The target was a CP-type G domain-containing protein: MAQFWRHVNIVLTKADLIIEVLDARMIEESRNKEIEYKIIERGKKILYVITKCDLVNLAQIKQAQKTLKPSVFISSTEKLGTTILKKKIMEISHGEKITVGVVGYPNVGKSSLINALSGRSSARTSSESGFTKGMQNVRVNNKILLIDTPGVFTTEDETEYKYVKLGSIDYAKVKDPETAALQLIQEKTDEIKKIYKVTGDDEEEILNQLAILFNKIGKGNKPDLDATSRLLLREWQTGKMKKAYGNKEK

The starting design was a 67-residue minibinder: QDFNDIATLKRLIAEAMKEGDYSDIIAETFADGAEDDEDDDDDSKEQTEWLRLFFALRAIRERQRQQ

Structure prediction before any mutation:
């Protein structure tokens, strides 16, 4: 916890501008308000970069465009939006050389953004000494230098479920998958019942039905709830639930 | 690439329009929420054009995939 904030503080000291990378599907969930507060406290500017626009509709984007300023929308898979982003960075710097810190939860598309901006996945250099170990400098052009950060945001009150929902923790590495799966079932009860054709409103009963459906029966014919929970989290995290169970509707 | 994002999107849409009539998708995408565009400042206008072209291309590709 304290070591993570030291890396963030080093980036906040070195950078002139902070890009906060957000997932278009979960914009508010991918914000880290503690870091945003620290950026503002240091008198630094935030540029919101919303990735994965190919996974949402236009109305969602226009609403975010109105409320998150300044912002840029990008599709890293198509490498579209990078020219607009570079222009925005140069507008903020008034044409001068600028060091830009890049922050965001793991798997929101931060690495893809950095690669799309640099044009090379191997253009990274390390500025290794002491507290800066693990941070990388990435040259975009003769005026823009990026500082990549360690990708983990934490608060004491956040649960593994939030990190799984954001894709920040691999479903296989969750320490308490049953609790995370029950929280997912609680939030998405109607959708899960529709997709898996299970019944009831009690998340423990639903998880037991899923154990049978997923054929995750352990020793003594008892449900293997750990394996069931990990599979449910995997399907949710990858967006492949309908494909896995033969839903043939569009 | 040597092209800016907007020029790239316009080229891709023009190429897709050679393969079929997708003028209804273009009209719908640019009409959807257009009253919101009236409040765009100068800094937002280029991003709004990019967004509408991007979503138009996505809709065209989706219809092509269904055919």
């Amino acid at each position: 916890m304290a070591q993570f904030w030291r890396h963030v503080n080093i980036v906040l000291t070195k950078a002139d501008l902070i890009i906060e990378v957000l997932d278009a599907r979960m914009i508010e969930e991918s914000r880290n308000k503690e870091i945003e507060y620290k950026i503002i406290e240091r008198g630094k500017k935030i540029l919101y970069v919303i990735t994965k626009c190919d996974l949402v509709n236009l109305a969602q984007i226009k609403q975010a465009q109105k409320t998150l300023k300044p912002s840029v929308f990008i599709s890293s898979t198509e490498k579209l939006g990078t020219t607009i982003l570079k222009k925005k960075i140069m507008e903020i710097s008034h044409g001068e050389k600028i060091t830009v810190g890049v922050v965001g939860y793991p798997n929101v598309g931060k690495s893809s953004l950095i690669n799309a901006l640099s044009g090379r996945s191997s253009a990274r250099t390390s500025s290794e000494s002491g507290f800066t170990k693990g941070m990388q400098n990435v040259r975009v052009n003769n005026k823009i230098l990026l500082i990549d950060t360690p990708g983990v945001f934490t608060t004491e009150d956040e649960t593994e479920y939030k990190y799984v929902k954001l894709g920040s923790i691999d479903y296989a590495k969750v320490k308490d998958p049953e609790t995370a799966a029950l929280q997912l079932i609680q939030e998405k009860t109607d959708e899960i019942k529709k997709i898996y054709k299970v019944t009831g409103d009690d998340e423990e009963e639903i998880l037991n039905q899923l154990a049978i459906l997923f054929n995750k029966i352990g020793k003594g014919n008892k449900p293997d709830l750990d394996a069931t929970s990990r599979l449910l989290l995997r399907e949710w995290q990858t967006g492949k639930m309908k494909k896995a169970y033969g839903n043939k509707e569009k | 690439q040597d092209f800016n994002d907007i020029a790239t999107l316009k080229r891709l849409i023009a190429e897709a329009m050679k393969e079929g009539d997708y003028s209804d998708i273009i009209a719908e995408t640019f009409a959807d929420g257009a009253e919101d565009d009236e409040d765009d400042d100068d800094d937002s206008k280029e991003q709004t054009e990019w967004l509408r072209l991007f979503f138009a291309l996505r809709a065209i590709r989706e219809r092509q995939r269904q055919q």

The site combined nonpolar target residues, including Leu58, Ile61, Phe73, Leu80 and Ile84, with several lysines and the backbone around Gly81. The binder's fourth helix supplied most of the interface, assisted by its N-terminal region and an acidic stretch around its third helix. All structures and binding effects were computed, and none was measured experimentally.

Each variant was compared with the template, the best binder so far, and its substitutions were carried forward only if it became the new template.

The substitutions p.Leu51Thr and p.Phe54Met were predicted to impair binding. In the fourth helix, Leu51 had rested against target Ile61 and Phe73, and Phe54 against target Cys53, Asp54, Ser75 and Leu80. The variant could not be placed reliably, so a loss of nonpolar packing was only a plausible explanation.

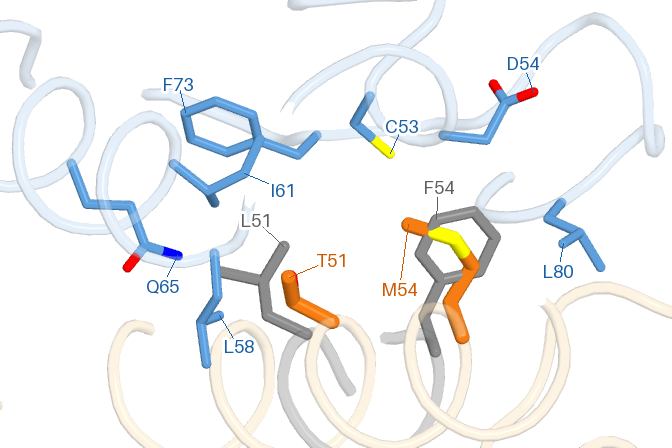
Binder p.Leu51Thr and p.Phe54Met, with old side chains gray, new ones orange, and target residues including Ile61, Phe73 and Leu80 blue. Dashes in these pictures mark polar contacts in a single prediction; the text counts only contacts that most of the models share.

Together, p.Asp5Asn and p.Arg58Lys were predicted to be neutral. Asn5 gave up the N-terminal loop's hydrogen bonds to the target backbone from Gly81 to Thr83. In the fourth helix, Lys58 still bonded to the backbone of target Asp54, but not Val56. The contacts did not explain why these losses were tolerated.

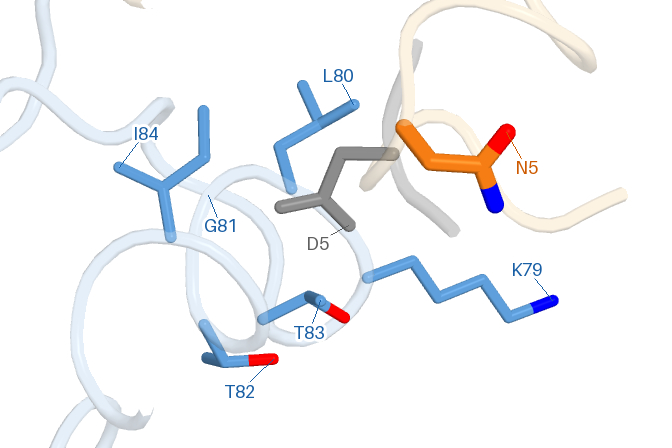
Binder p.Asp5Asn with target Gly81, Thr82 and Thr83.

With p.Asp40Leu and p.Trp50Gln, predicted affinity was higher. Loop residue 40 exchanged a salt bridge to target Lys62 for a glancing contact. In the fourth helix, Trp50 had covered target Phe73, Ile74, Leu80, Gly81 and Ile84, whereas Gln50 reached only Leu80 and Ile84. The binder shifted: its Asp5 lost backbone bonds, while its Asp2 and Phe3 engaged target Glu78 and Lys79 between them. Removing the bulky indole may have allowed a better fit, although neither substitution was tested alone. This variant became the template.

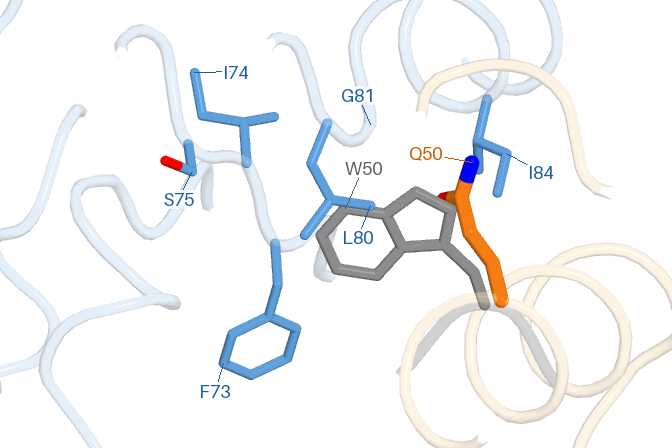
Binder p.Trp50Gln with target Phe73, Leu80 and Ile84.

Combining p.Asp43Val and p.Arg58Lys gave a large predicted gain. Asp43, in the fourth helix, had lain near the like charge of target Glu91, whereas Val43 packed against target Lys88. Lys58 preserved the hydrogen bond to the backbone of target Asp54. Relief of repulsion and contact with the target lysine's hydrocarbon stem offered a likely explanation, though a contribution from p.Arg58Lys could not be excluded. Both substitutions entered the template.

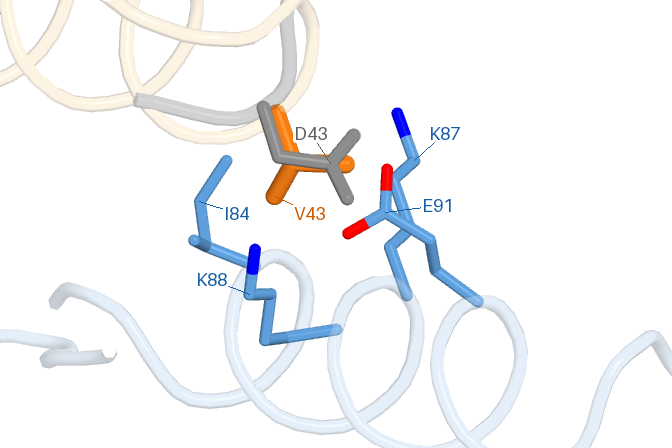
Binder p.Asp43Val with target Lys87, Lys88 and Glu91.

The variant carrying p.Asn4Tyr and p.Phe54His was far less likely to bind, by the model. The small amide of Asn4 had suited a hydrogen-bond network with target Lys79, Gly81, Thr82 and Thr83, but Tyr4 merely brushed target Leu80. The more polar His54 lost the phenylalanine's packing against target Asp54, Glu78 and Leu80. Either loss could have dominated.

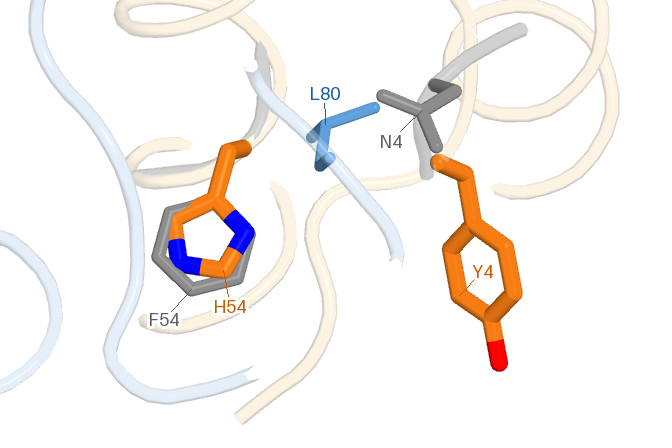
Binder p.Asn4Tyr and p.Phe54His with target Leu80, the old binder superimposed on the new pose.

The pair p.Gly33Trp and p.Val43Met was predicted to be strongly deleterious. In a loop where glycine had only grazed target Lys62, Trp33 lay against target Leu58, Ile61 and Lys62. Met43 extended its position's reach to target Ile84 and Lys87. However, binder Asp37 lost its salt bridge to target Lys62, and binder Glu46 lost packing, suggesting that the added bulk displaced useful interactions.

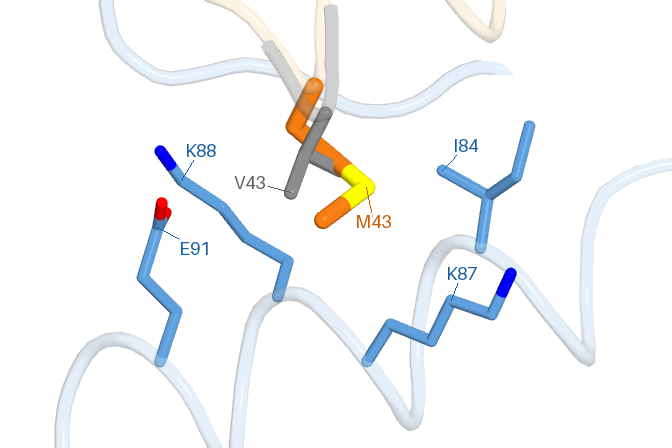
Binder p.Val43Met with target Ile84, Lys87 and Lys88.

With p.Gln47Tyr and p.Thr48Leu, both in the fourth helix, predicted affinity was much lower. Tyr47 kept the hydrogen bond to the backbone of target Phe73 and added contact with target Val72. Leu48, lacking a hydroxyl, could not reproduce threonine's bond to target Gln65. That loss, or the packing lost by binder Asp36, Val43 and Glu46, may have been responsible.

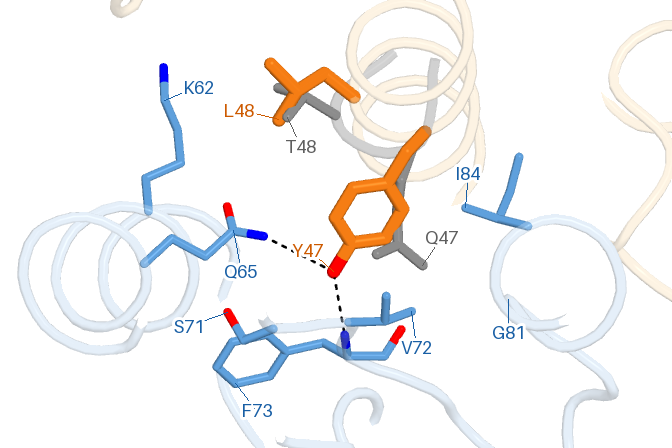
Binder p.Gln47Tyr and p.Thr48Leu with target Gln65, Val72 and Phe73.

Introducing p.Gly33Asp and p.Gln47Asn produced a predicted loss. Asp33 found no lasting partner, while the shorter Asn47 retained glutamine's contacts with target Phe73 and Ile84. Binder Glu46 lost packing against target Lys87, but other contacts formed, leaving the cause unclear.

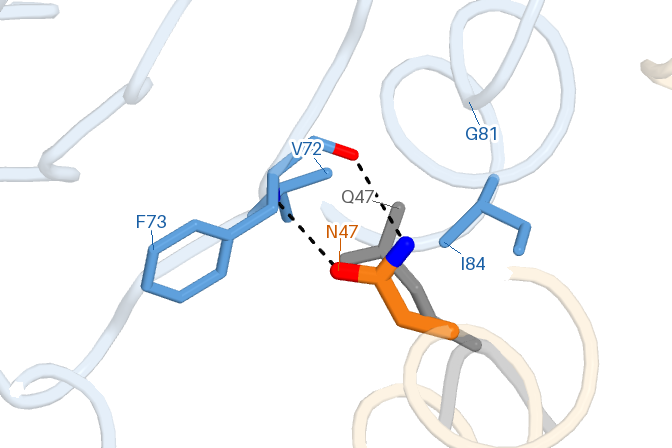
Binder p.Gln47Asn with target Phe73 and Ile84.

The substitutions p.Glu46Gly and p.Gln50Thr were predicted to be deleterious. Glycine removed a salt bridge to target Lys87 and packing against target Ile84 and Lys87, and it may also have destabilized the fourth helix. Thr50 scarcely reached target Leu80, on which glutamine had rested, and binder Asn4 lost part of its network.

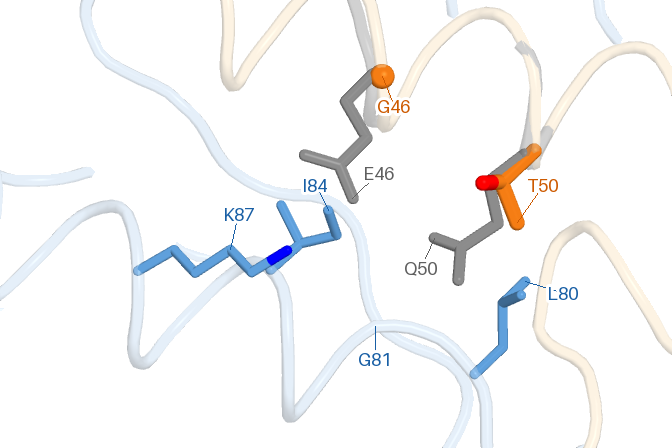
Binder p.Glu46Gly and p.Gln50Thr with target Leu80, Ile84 and Lys87.

On its own, p.Asp32Ile was predicted to improve binding. The loop aspartate had hardly met target Ala59, whereas isoleucine settled against both Leu58 and Ala59 of the target. A branched hydrocarbon presumably suited this nonpolar patch better than a carboxylate. Binder Leu40 also gained contact with target Gln65, and the variant became the template.

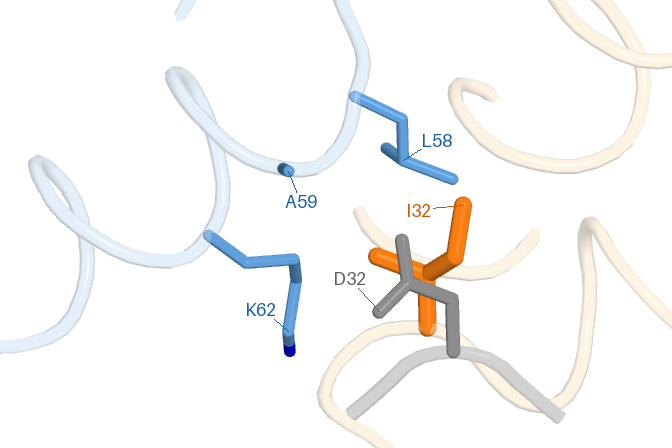
Binder p.Asp32Ile with target Leu58 and Ala59.

A variant with p.Arg52Val and p.Phe54Val was less likely to bind, by the model. Val52 removed a positive charge from the fourth helix near target Lys62, but only skimmed target Leu58. Val54 kept contact with target Leu80 while losing target Asp54 and Glu78. Losing the ring may have outweighed any relief of repulsion.

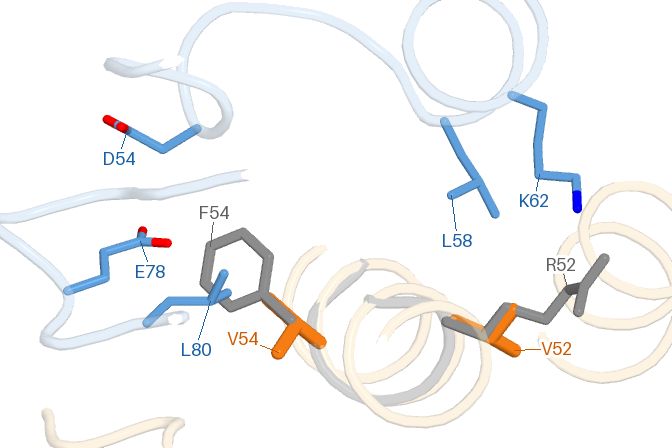
Binder p.Arg52Val and p.Phe54Val with target Leu58, Lys62, Glu78 and Leu80.

Pairing p.Asp37Arg with p.Phe54Arg caused a large predicted loss. The charge reversal in the third helix abolished the salt bridge to target Lys62. Arg54 formed a salt bridge to target Glu78 in place of the aromatic packing, and binder Phe3 lost its backbone bonds to the target. The new ion pair apparently did not compensate.

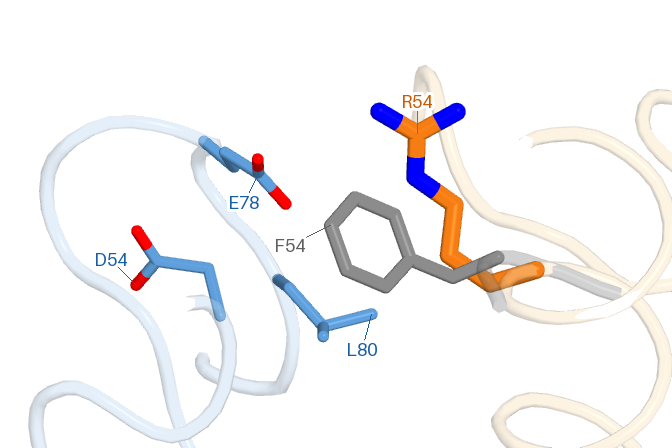
Binder p.Phe54Arg with target Asp54, Glu78 and Leu80.

Predicted affinity was lower with p.Val43Trp alone. Like valine, tryptophan lay against target Lys87 and Lys88, and it added packing and a hydrogen bond to target Glu91. The contacts therefore did not explain the result, although a compact side chain may have been easier to accommodate.

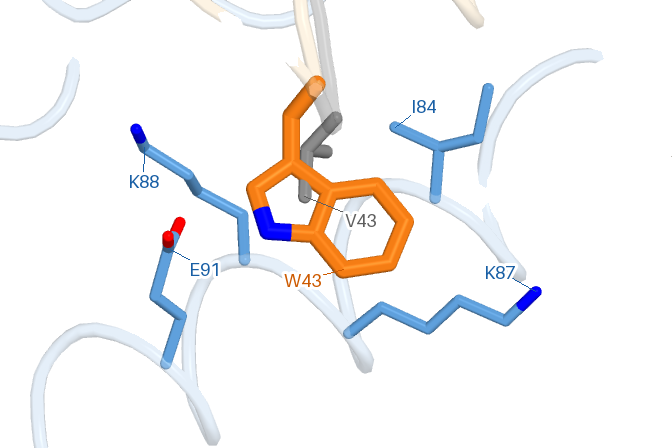
Binder p.Val43Trp with target Lys87, Lys88 and Glu91.

The substitution p.Gln47His left predicted affinity essentially unchanged. Histidine preserved the bond to the backbone of target Phe73 and the packing against target Phe73 and Ile84, while also reaching target Val72. It appeared to do much the same job as glutamine, which stayed in the template.

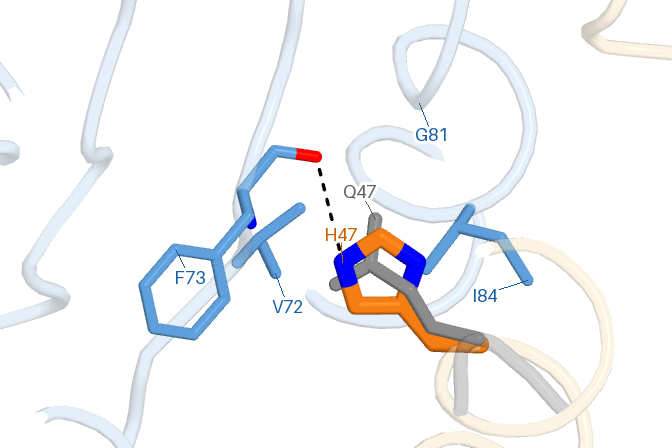
Binder p.Gln47His with target Val72, Phe73 and Ile84.

Together, p.Asp2Phe and p.Gln50Arg were predicted to impair binding. Near the N terminus, Phe2 kept little of aspartate's contact with target Lys79. Arg50 traded target Leu80 for Ile84 and brought its charge close to target Lys87. Repulsion may have contributed, as may the hydrogen bonds lost by binder Phe3 and Asn4.

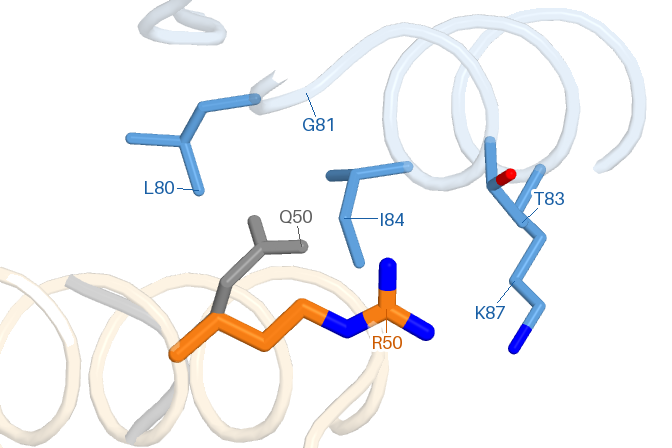
Binder p.Gln50Arg with target Leu80, Ile84 and Lys87.

The combination of p.Asn4Asp and p.Gln50Trp was predicted to be strongly deleterious. Trp50 contacted target Leu80 as glutamine had, but Asp4 disengaged from the target, and binder Phe3 lost its backbone pairing. Unlike an amide, a carboxylate cannot donate hydrogen bonds to backbone carbonyls. This could explain the lost network, though the tryptophan's effect was not separated.

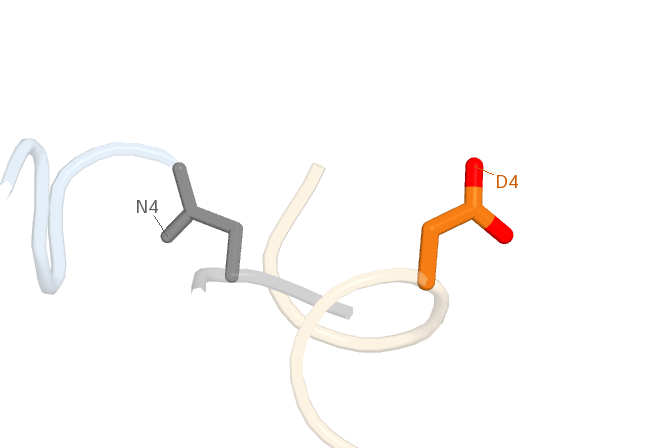
Binder p.Asn4Asp, with the old binder superimposed on the new pose.

The best design overall carried p.Asp32Ile, p.Asp40Leu, p.Asp43Val, p.Trp50Gln and p.Arg58Lys: QDFNDIATLKRLIAEAMKEGDYSDIIAETFAIGAEDDEDLDDVSKEQTEQLRLFFALKAIRERQRQQ

Its predicted affinity was much higher than that of the starting design, and its interface was modelled with confidence.

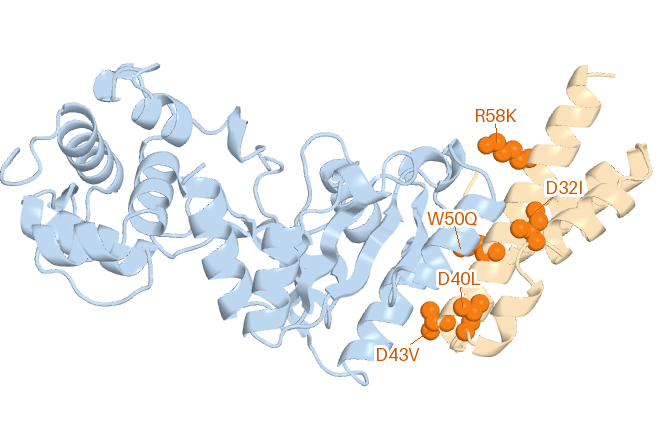
The final complex, with the target pale blue, the binder pale orange and the substituted side chains as orange spheres.

The predictions favored a helix with a nonpolar face: binder Leu51 against target Ile61 and Phe73, binder Phe54 against target Leu80, and binder Phe55, never varied, against target Leu58 and Ile61. Around this face they favored a branched hydrocarbon at binder position 32, a compact nonpolar residue at 43, and leucine at 40 together with glutamine at 50. The preferred polar contacts joined binder Phe3 and Asn4 to the target backbone between Glu78 and Thr83, glutamine or histidine at 47 to the backbone of target Phe73, and binder Thr48 to target Gln65. Acidic residues at 37 and 46 complemented target Lys62 and Lys87.

The predictions disfavored bulk at binder position 43 and, on the evidence of paired substitutions only, replacing Asn4 or Phe54 or placing arginine at 37 or 50. Added contacts alone did not ensure a predicted gain.